# Substitutions in a minibinder against a VRR-NUC domain protein

The starting design was a 65-residue helical minibinder, modelled against a VRR-NUC domain-containing protein from Acetobacteraceae.

Target sequence: MRRNRAEDILHTSIAKYLTLAEPEGFFWTSIENRRNGRNEGGRRKERGCKAGVPDILTIYRGSVLFLEVKSLKGRLQPSQKERIPEINNAGAGVVIVKSVEDVFHALTRKIVA

Starting binder sequence: SFEESLEKFYKKVDRKLRKGTLTKEDLEEGQKKIFETFPNLSEDDIKIVKLFVRTAKAYLEVASQ

Predicted complex (target, then binder):
Amino acid sequence: MRRNRAEDILHTSIAKYLTLAEPEGFFWTSIENRRNGRNEGGRRKERGCKAGVPDILTIYRGSVLFLEVKSLKGRLQPSQKERIPEINNAGAGVVIVKSVEDVFHALTRKIVA
Amino acid sequence: SFEESLEKFYKKVDRKLRKGTLTKEDLEEGQKKIFETFPNLSEDDIKIVKLFVRTAKAYLEVASQ
């Protein structure tokens, strides 16, 4: 299932922001799980890939925060609803971000924590 | 206290950001006031203030596009 164009544009804007900020002490990366072919999903599952992993991983001072990119009207998919509690139970946070401003606030909270 | 001053700085930045009036000069001035008011901050506290300012400046740059 493809992400909508608004979410792709927002994700790109967030990546541009994080690149420009180059926040000292942060590690961040996008996590892309798109398929290219009908058998690729099965091979990923055999290697342990899980559907619903959030779009962006950040790590700061040993603390993990995932960012899930959604358009203003975007809704969580069933796999995301399943995955987020698992991530929380493992001790990491997940924040839904609907703008670059949401990412700025998420980073601010991590910095001051 | 440093913590109270830092919180006031965060709130001022957020307020100006919401109004669309935040500038890089606001960020530089706020940082300078904190370091002048608290000249004996730990390296960790200095890094926190600088990191906040850097992330806010990056946001302004992206928002101007």
């Amino acid at each position: 299932m493809r992400r909508n164009r608004a979410e792709d544009i927002l994700h790109t804007s967030i990546a541009k922001y994080l690149t420009l900020a180059e926040p000292e002490g942060f590690f961040w990366t996008s996590i892309e799980n798109r398929r290219n072919g009908r058998n690729e999903g099965g091979r990923r599952k055999e290697r342990g890939c899980k559907a619903g992993v959030p779009d962006i991983l950040t790590i700061y001072r040993g603390s993990v925060l995932f960012l899930e990119v959604k358009s203003l009207k975007g809704r969580l998919q069933p796999s995301q609803k399943e995955r987020i509690p698992e991530i929380n139970n493992a001790g990491a946070g997940v924040v839904i971000v609907k703008s670059v401003e949401d990412v700025f606030h998420a980073l601010t909270r991590k910095i001051v924590a | 206290s440093f913590e109270e001053s830092l919180e006031k700085f965060y709130k001022k930045v957020d307020r100006k950001l919401r109004k669309g009036t935040l500038t890089k000069e606001d960020l530089e001035e706020g940082q300078k006031k904190i370091f002048e008011t608290f000249p004996n901050l730990s390296e960790d506290d200095i890094k926190i203030v600088k990191l906040f300012v850097r992330t806010a400046k990056a946001y302004l740059e992206v928002a101007s596009q």

The binder's third helix formed most of the interface. Its L51 lay against target P23, F26, Y60 and I111, and its R54 formed a salt bridge with target E22. Binder F52 and A56 met target F104, while binder T55, A58, Y59 and V62 gathered around target Y17. From helix 1, Y10, D14 and L17 reached the target helix that runs through E101 and V112.

All structures and binding changes described here were predicted by computation, and none was confirmed by measurement. Each round made one or two substitutions in the current lead, initially the starting design.

## 1. Y59R

The Y59R variant, altered in helix 3, was predicted to be far less able to bind the target. Tyrosine had rested against target Y17, V100 and E101, whereas the arginine variant could not be placed reliably. A flexible, charged chain probably suited this largely nonpolar patch poorly, and the substitution was dropped.

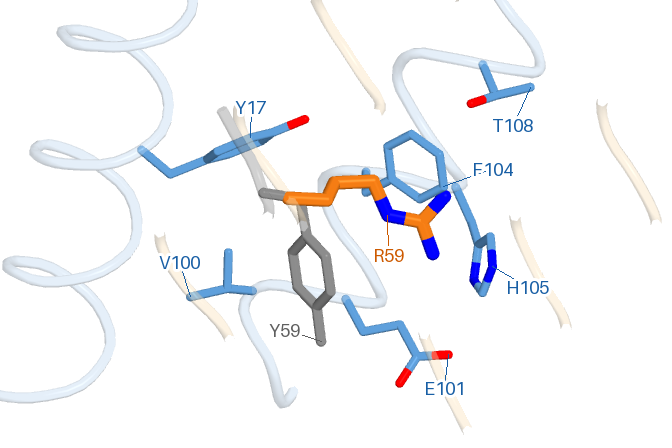
Y59R laid onto the earlier pose, with the old side chain gray, the new one orange, and target residues, including Y17, V100 and E101, blue. Here and below, any dashes link polar atoms that lie close in one sampled model; the text follows the consensus of the predictions, so the two can differ.

## 2. F52T

With F52T in helix 3, predicted affinity fell sharply relative to the current lead. Phenylalanine had covered target F104 and T108, and no dependable binding arrangement emerged without it. Threonine was presumably too small and polar to replace the ring, and F52 stayed.

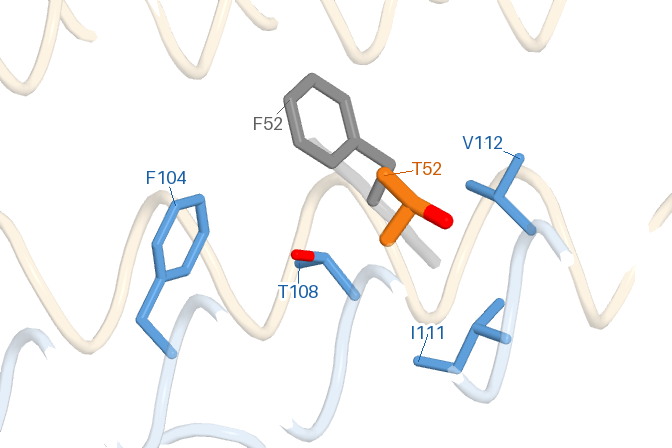
F52T beside target F104, T108, I111 and V112.

## 3. V62W

The affinity of V62W, near the end of helix 3, was estimated to be close to that of the current lead. Valine had touched target Y17, and tryptophan also reached S13, K16 and V100. Losses elsewhere, including binder R54's salt bridge to target E22, may have offset the wider coverage. The substitution was not kept.

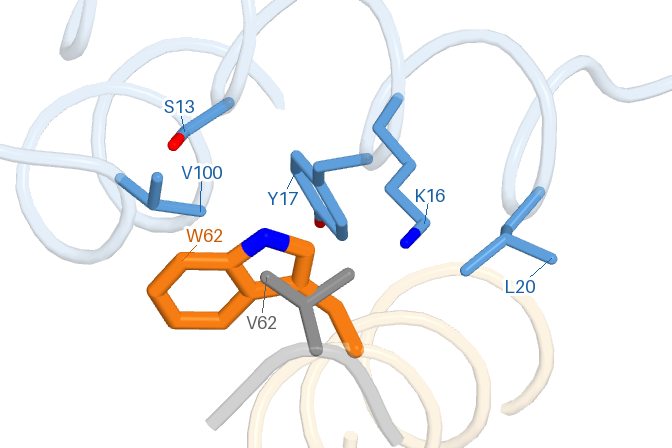
V62W with target S13, K16, Y17 and V100.

## 4. Y59T

Y59T was expected to leave the binder much less able to bind, and was discarded. The variant's position on the target was uncertain. A short threonine probably could not span the gap from helix 3 to target Y17, V100 and E101 as tyrosine had.

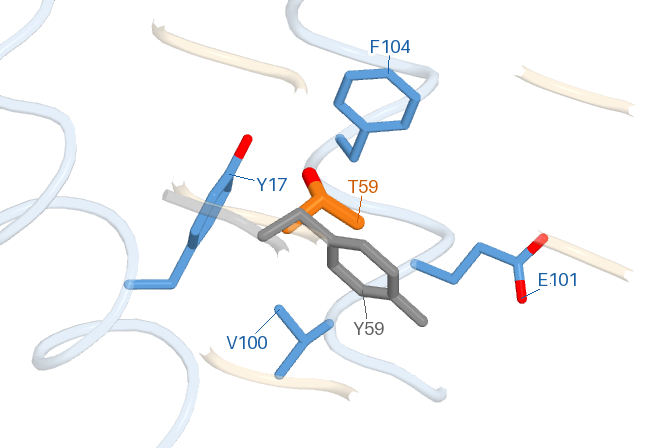
Y59T overlaid on the earlier pose, near target Y17, V100, E101 and F104.

## 5. T55D/E61A

For T55D/E61A, both in helix 3, computed affinity dropped steeply, and neither was kept. Binder T55 had made a backbone hydrogen bond to target Y17, and binder E61 had leaned on target L20. The variant gave no trustworthy complex. Burying aspartate's charge may have been costly, but that effect could not be separated from shortening E61.

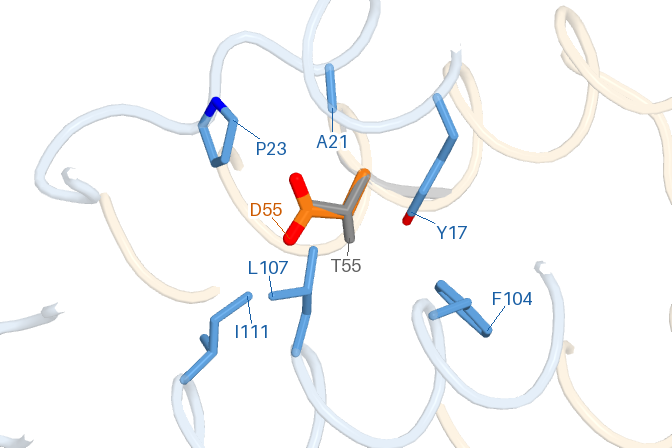
T55D laid onto the earlier pose among target Y17, P23, F104 and L107.

## 6. Y59F/E61R

The affinity of Y59F/E61R was estimated to be lower than that of the current lead, which stood. These helix 3 substitutions removed the hydroxyl from the ring facing target Y17, V100 and E101, and reversed the charge beside target L20. The modelled placement was unreliable, and either change could have been responsible.

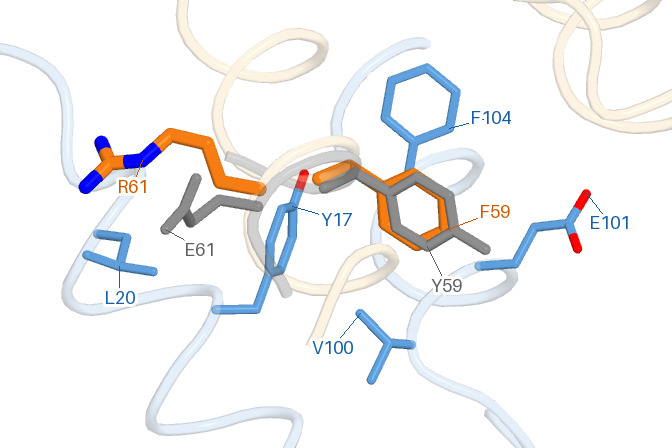
Y59F/E61R with target Y17, L20, V100 and E101.

## 7. F38H/A58I

F38H/A58I was predicted to weaken binding greatly, and was set aside. Binder F38 lay in a loop without lasting target contact, while A58 in helix 3 nestled against target Y17, L20 and A21. No clear binding mode emerged. Isoleucine may have crowded that close fit, although the loop substitution could also have disturbed the binder's fold.

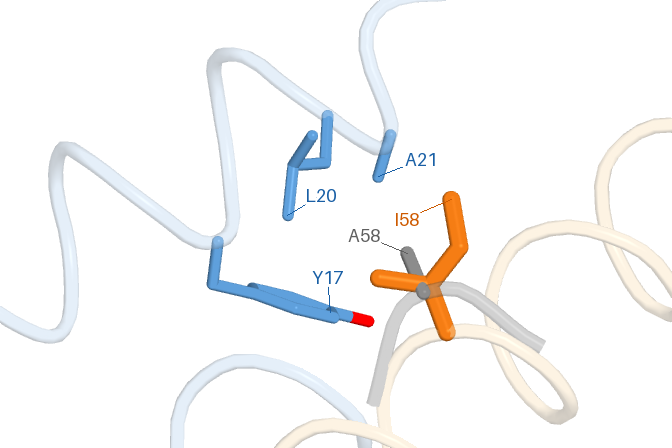
A58I against target Y17, L20 and A21.

## 8. A58F/Y59E

With A58F/Y59E, modelled affinity fell far below that of the current lead, and the pair was rejected. On helix 3, a bulky ring replaced the methyl facing target L20 and A21, and an acid replaced the ring beside target E101. Crowding and charge repulsion were both plausible, but the complex was too uncertain to show either.

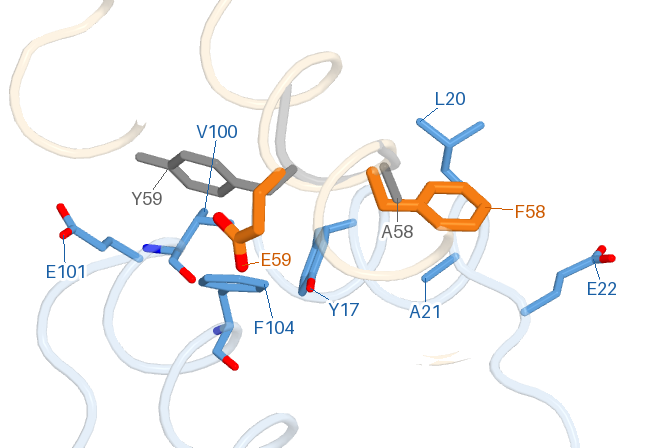
A58F/Y59E overlaid on the earlier pose, near target Y17, L20, A21 and E101.

## 9. R54V

The affinity of R54V, in helix 3, was estimated to be below that of the current lead, so it was not adopted. Arginine had hydrogen-bonded to the backbone of target A21 and E22 and paired with E22's charge. A valine side chain can do neither, a likely explanation, although the variant had no reliable placement.

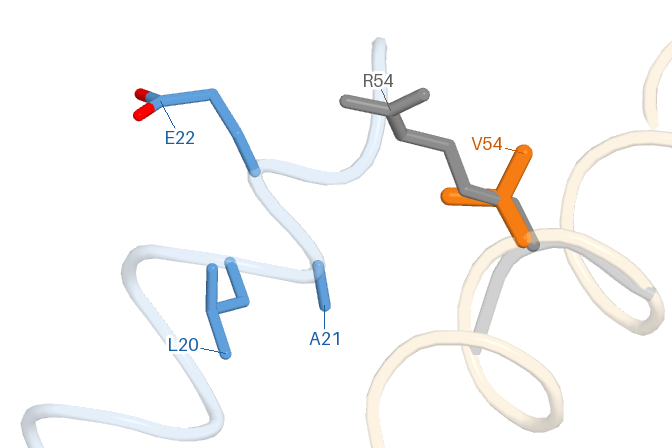
R54V beside target L20, A21 and E22.

## 10. L51N/R54K

L51N/R54K, both in helix 3, was predicted to leave the binder better able to bind, and it became the current lead. Asparagine kept leucine's contacts with target P23 and I111, gave up F26, and added hydrogen bonds to target Y60 and the E24 backbone. Lysine retained arginine's hydrogen bond to the target E22 backbone, but not its salt bridge. An amide may have suited the polar groups along this target loop better than leucine did, though neither substitution was tested alone.

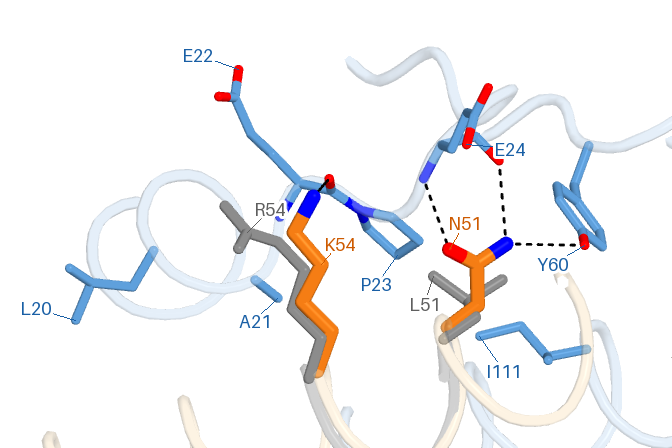
L51N/R54K with target E22, P23, E24, Y60 and I111.

## 11. A58D

For A58D in helix 3, predicted affinity fell a long way, and alanine was retained. Aspartate still met target L20 and A21 but lost alanine's contact with Y17, and binder F52 came away from target F104. Pressing a carboxylate against this nonpolar surface probably stripped it of water without supplying a partner.

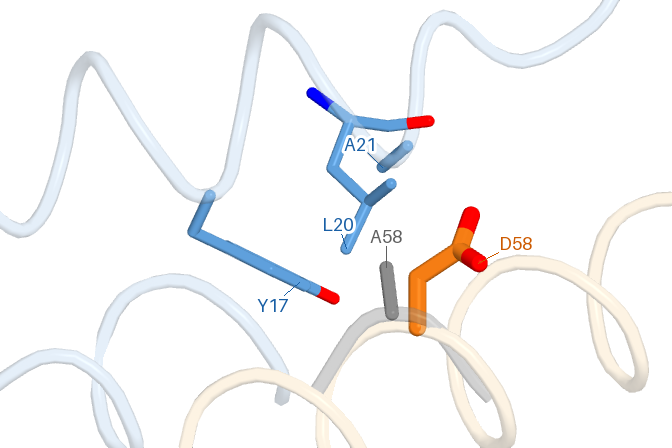
A58D facing target Y17, L20 and A21.

## 12. Y59Q

The Y59Q variant's affinity was estimated to be lower than that of the current lead, which was kept. By now, this helix 3 tyrosine touched target F104 as well as Y17, V100 and E101. Glutamine held only F104, suggesting that a slender polar chain could not replace the ring's broad surface.

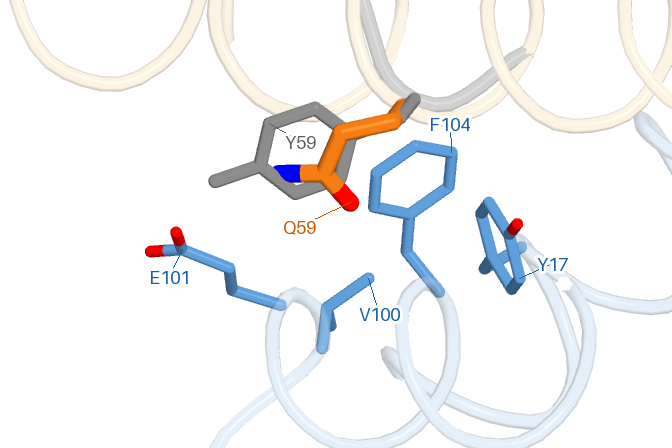
Y59Q with target Y17, V100, E101 and F104.

## 13. L17V

L17V, in the binder's first helix, was expected to improve binding, and it was carried forward. Valine touched target E101 and F104 just as leucine had, so the local contacts did not explain the gain. Elsewhere, binder Y10 and F52 picked up target V112 and binder T55 reached target I111, while F52 lost target F104. The smaller side chain may have let the helices settle differently.

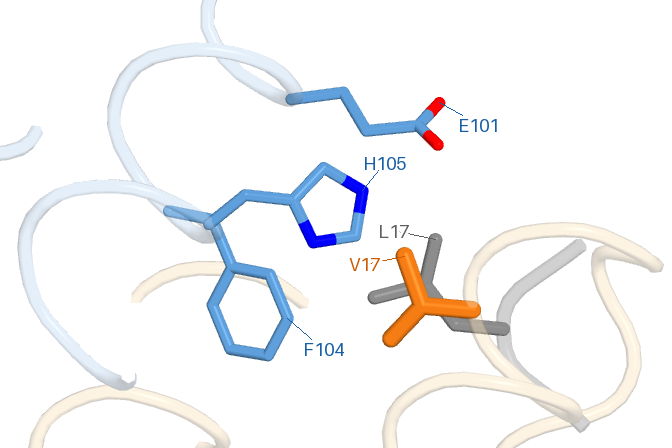
Binder L17V near target E101, F104 and H105.

## 14. E7D/Y59E

With E7D/Y59E, computed affinity declined steeply, and both were discarded. In helix 1, the shorter aspartate lost E7's salt bridge to target R109. In helix 3, glutamate kept contact with target F104 but lost Y17 and V100, and brought its negative charge near target E101. Both changes plausibly contributed.

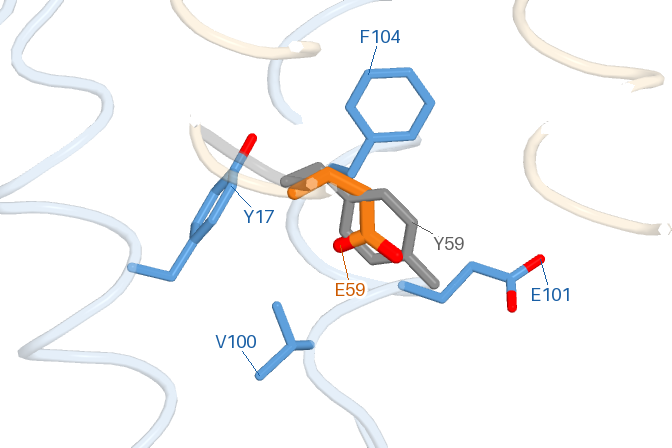
The Y59E substitution of this pair, with target Y17, V100, E101 and F104.

## 15. R18Y/V62L

The affinity of R18Y/V62L was estimated to be lower than that of the current lead, and the pair was dropped. In helix 1, arginine had grazed target E101 and H105, whereas tyrosine brushed only E101. In helix 3, leucine added target K16 and L20 to valine's contact with Y17. Binder K47 also lost a salt bridge to target E24. That loss, or removing a positive charge near E101, may have mattered, but neither substitution was isolated.

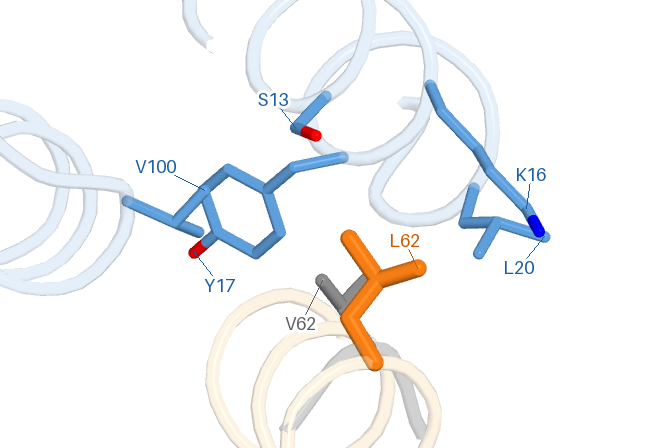
V62L beside target K16, Y17 and L20.

## 16. K47R

K47R, in helix 3, was predicted to leave the binder about as able to bind as before. Both side chains lay against target E24 and formed a salt bridge with it, so either positive group seemed to serve. The current lead kept lysine.

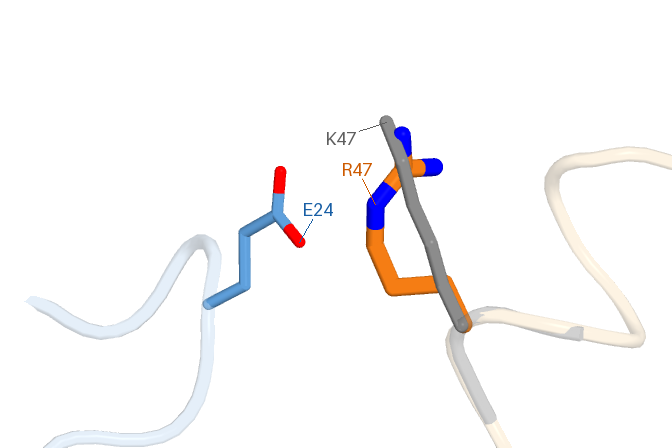
K47R next to target E24.

## 17. D44Q

For D44Q, early in helix 3, modelled affinity stayed roughly level, and the current lead was unchanged. Aspartate and glutamine each made only glancing contact with target R61, which may explain why removing the charge mattered little.

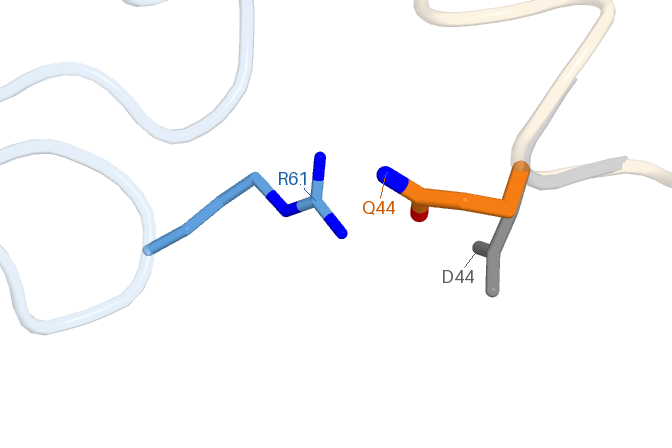
D44Q near target R61.

## 18. Y10I/I48S

The affinity of Y10I/I48S was estimated to be higher than that of the current lead, and both substitutions were adopted. In helix 1, isoleucine kept tyrosine's contacts with target T108 and V112 but not R109. In helix 3, serine exchanged nonpolar contact with target I111 for hydrogen bonds to that residue's backbone and to target R61. Binder F52 and T55 also gained contact with target F104, as binder V17 lost it. The new hydrogen bonds and shifted packing may both have helped, and the credit belonged to the pair.

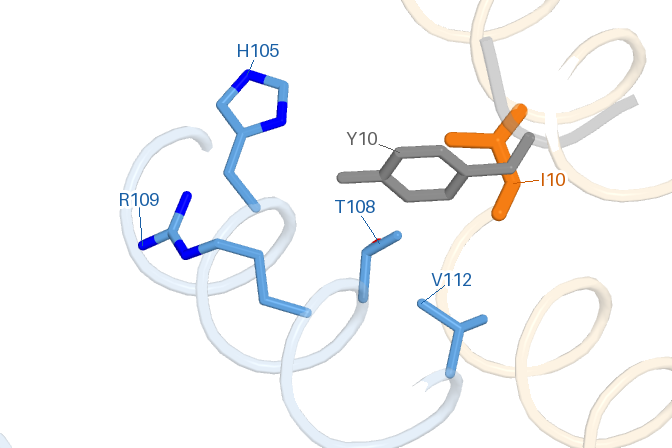
Y10I with target H105, T108, R109 and V112.

## 19. Y59E

Y59E alone was predicted to leave the binder less able to bind, and was not kept. The helix 3 tyrosine had contacted target V100, E101 and F104. Glutamate rested only against F104 and sat near the like charge of E101, so lost packing and repulsion were the likely causes.

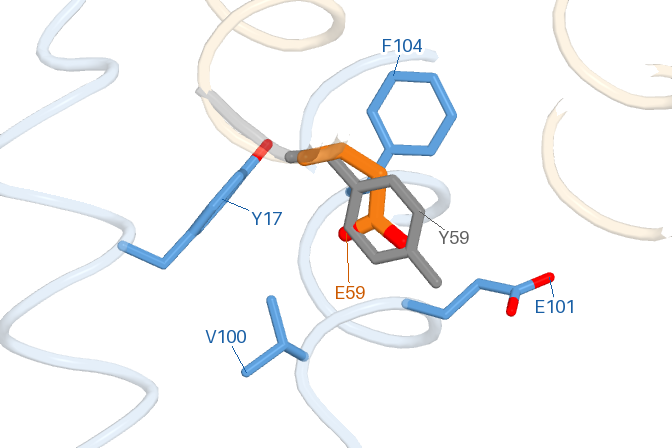
Y59E among target Y17, V100, E101 and F104.

## The final design and what the target wants

The best design overall came from round 18. It carried Y10I/L17V/I48S/L51N/R54K and was predicted to bind far better than the starting design, with a confidently modelled interface.

Final binder sequence: SFEESLEKFIKKVDRKVRKGTLTKEDLEEGQKKIFETFPNLSEDDIKSVKNFVKTAKAYLEVASQ

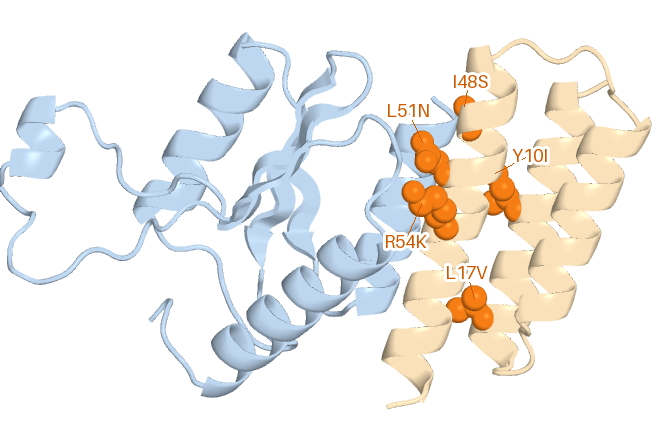
The final complex, with the target pale blue, the binder pale orange, and side chains that differ from the start as orange spheres.

The predictions favored a largely nonpolar center on binder helix 3: phenylalanine at 52 against target F104 and T108, a small alanine at 58 against target Y17, L20 and A21, and tyrosine at 59 across target V100, E101 and F104. Binder T55 and A56 also lay against F104. Every variant that replaced F52, T55, A58 or Y59 had weaker predicted binding, although T55D, Y59F and the bulky replacements at 58 were tried only in pairs.

Around that center, the predictions favored hydrogen-bonding side chains: serine at 48 for target R61 and the I111 backbone, asparagine at 51 for target Y60 and the E24 backbone, and lysine at 54 for the target E22 backbone. Each arrived with a second substitution. Lysine and arginine served about equally at 47, opposite target E24. On helix 1, the preferred design had compact hydrophobic residues, valine at 17 and, as part of a pair, isoleucine at 10.

The predictions argued against a small polar residue at binder position 52, an acid at 58, charged or smaller polar replacements at 59, and a side chain unable to hydrogen-bond at 54. Extra bulk at 62 reached more of the target without improving predicted binding.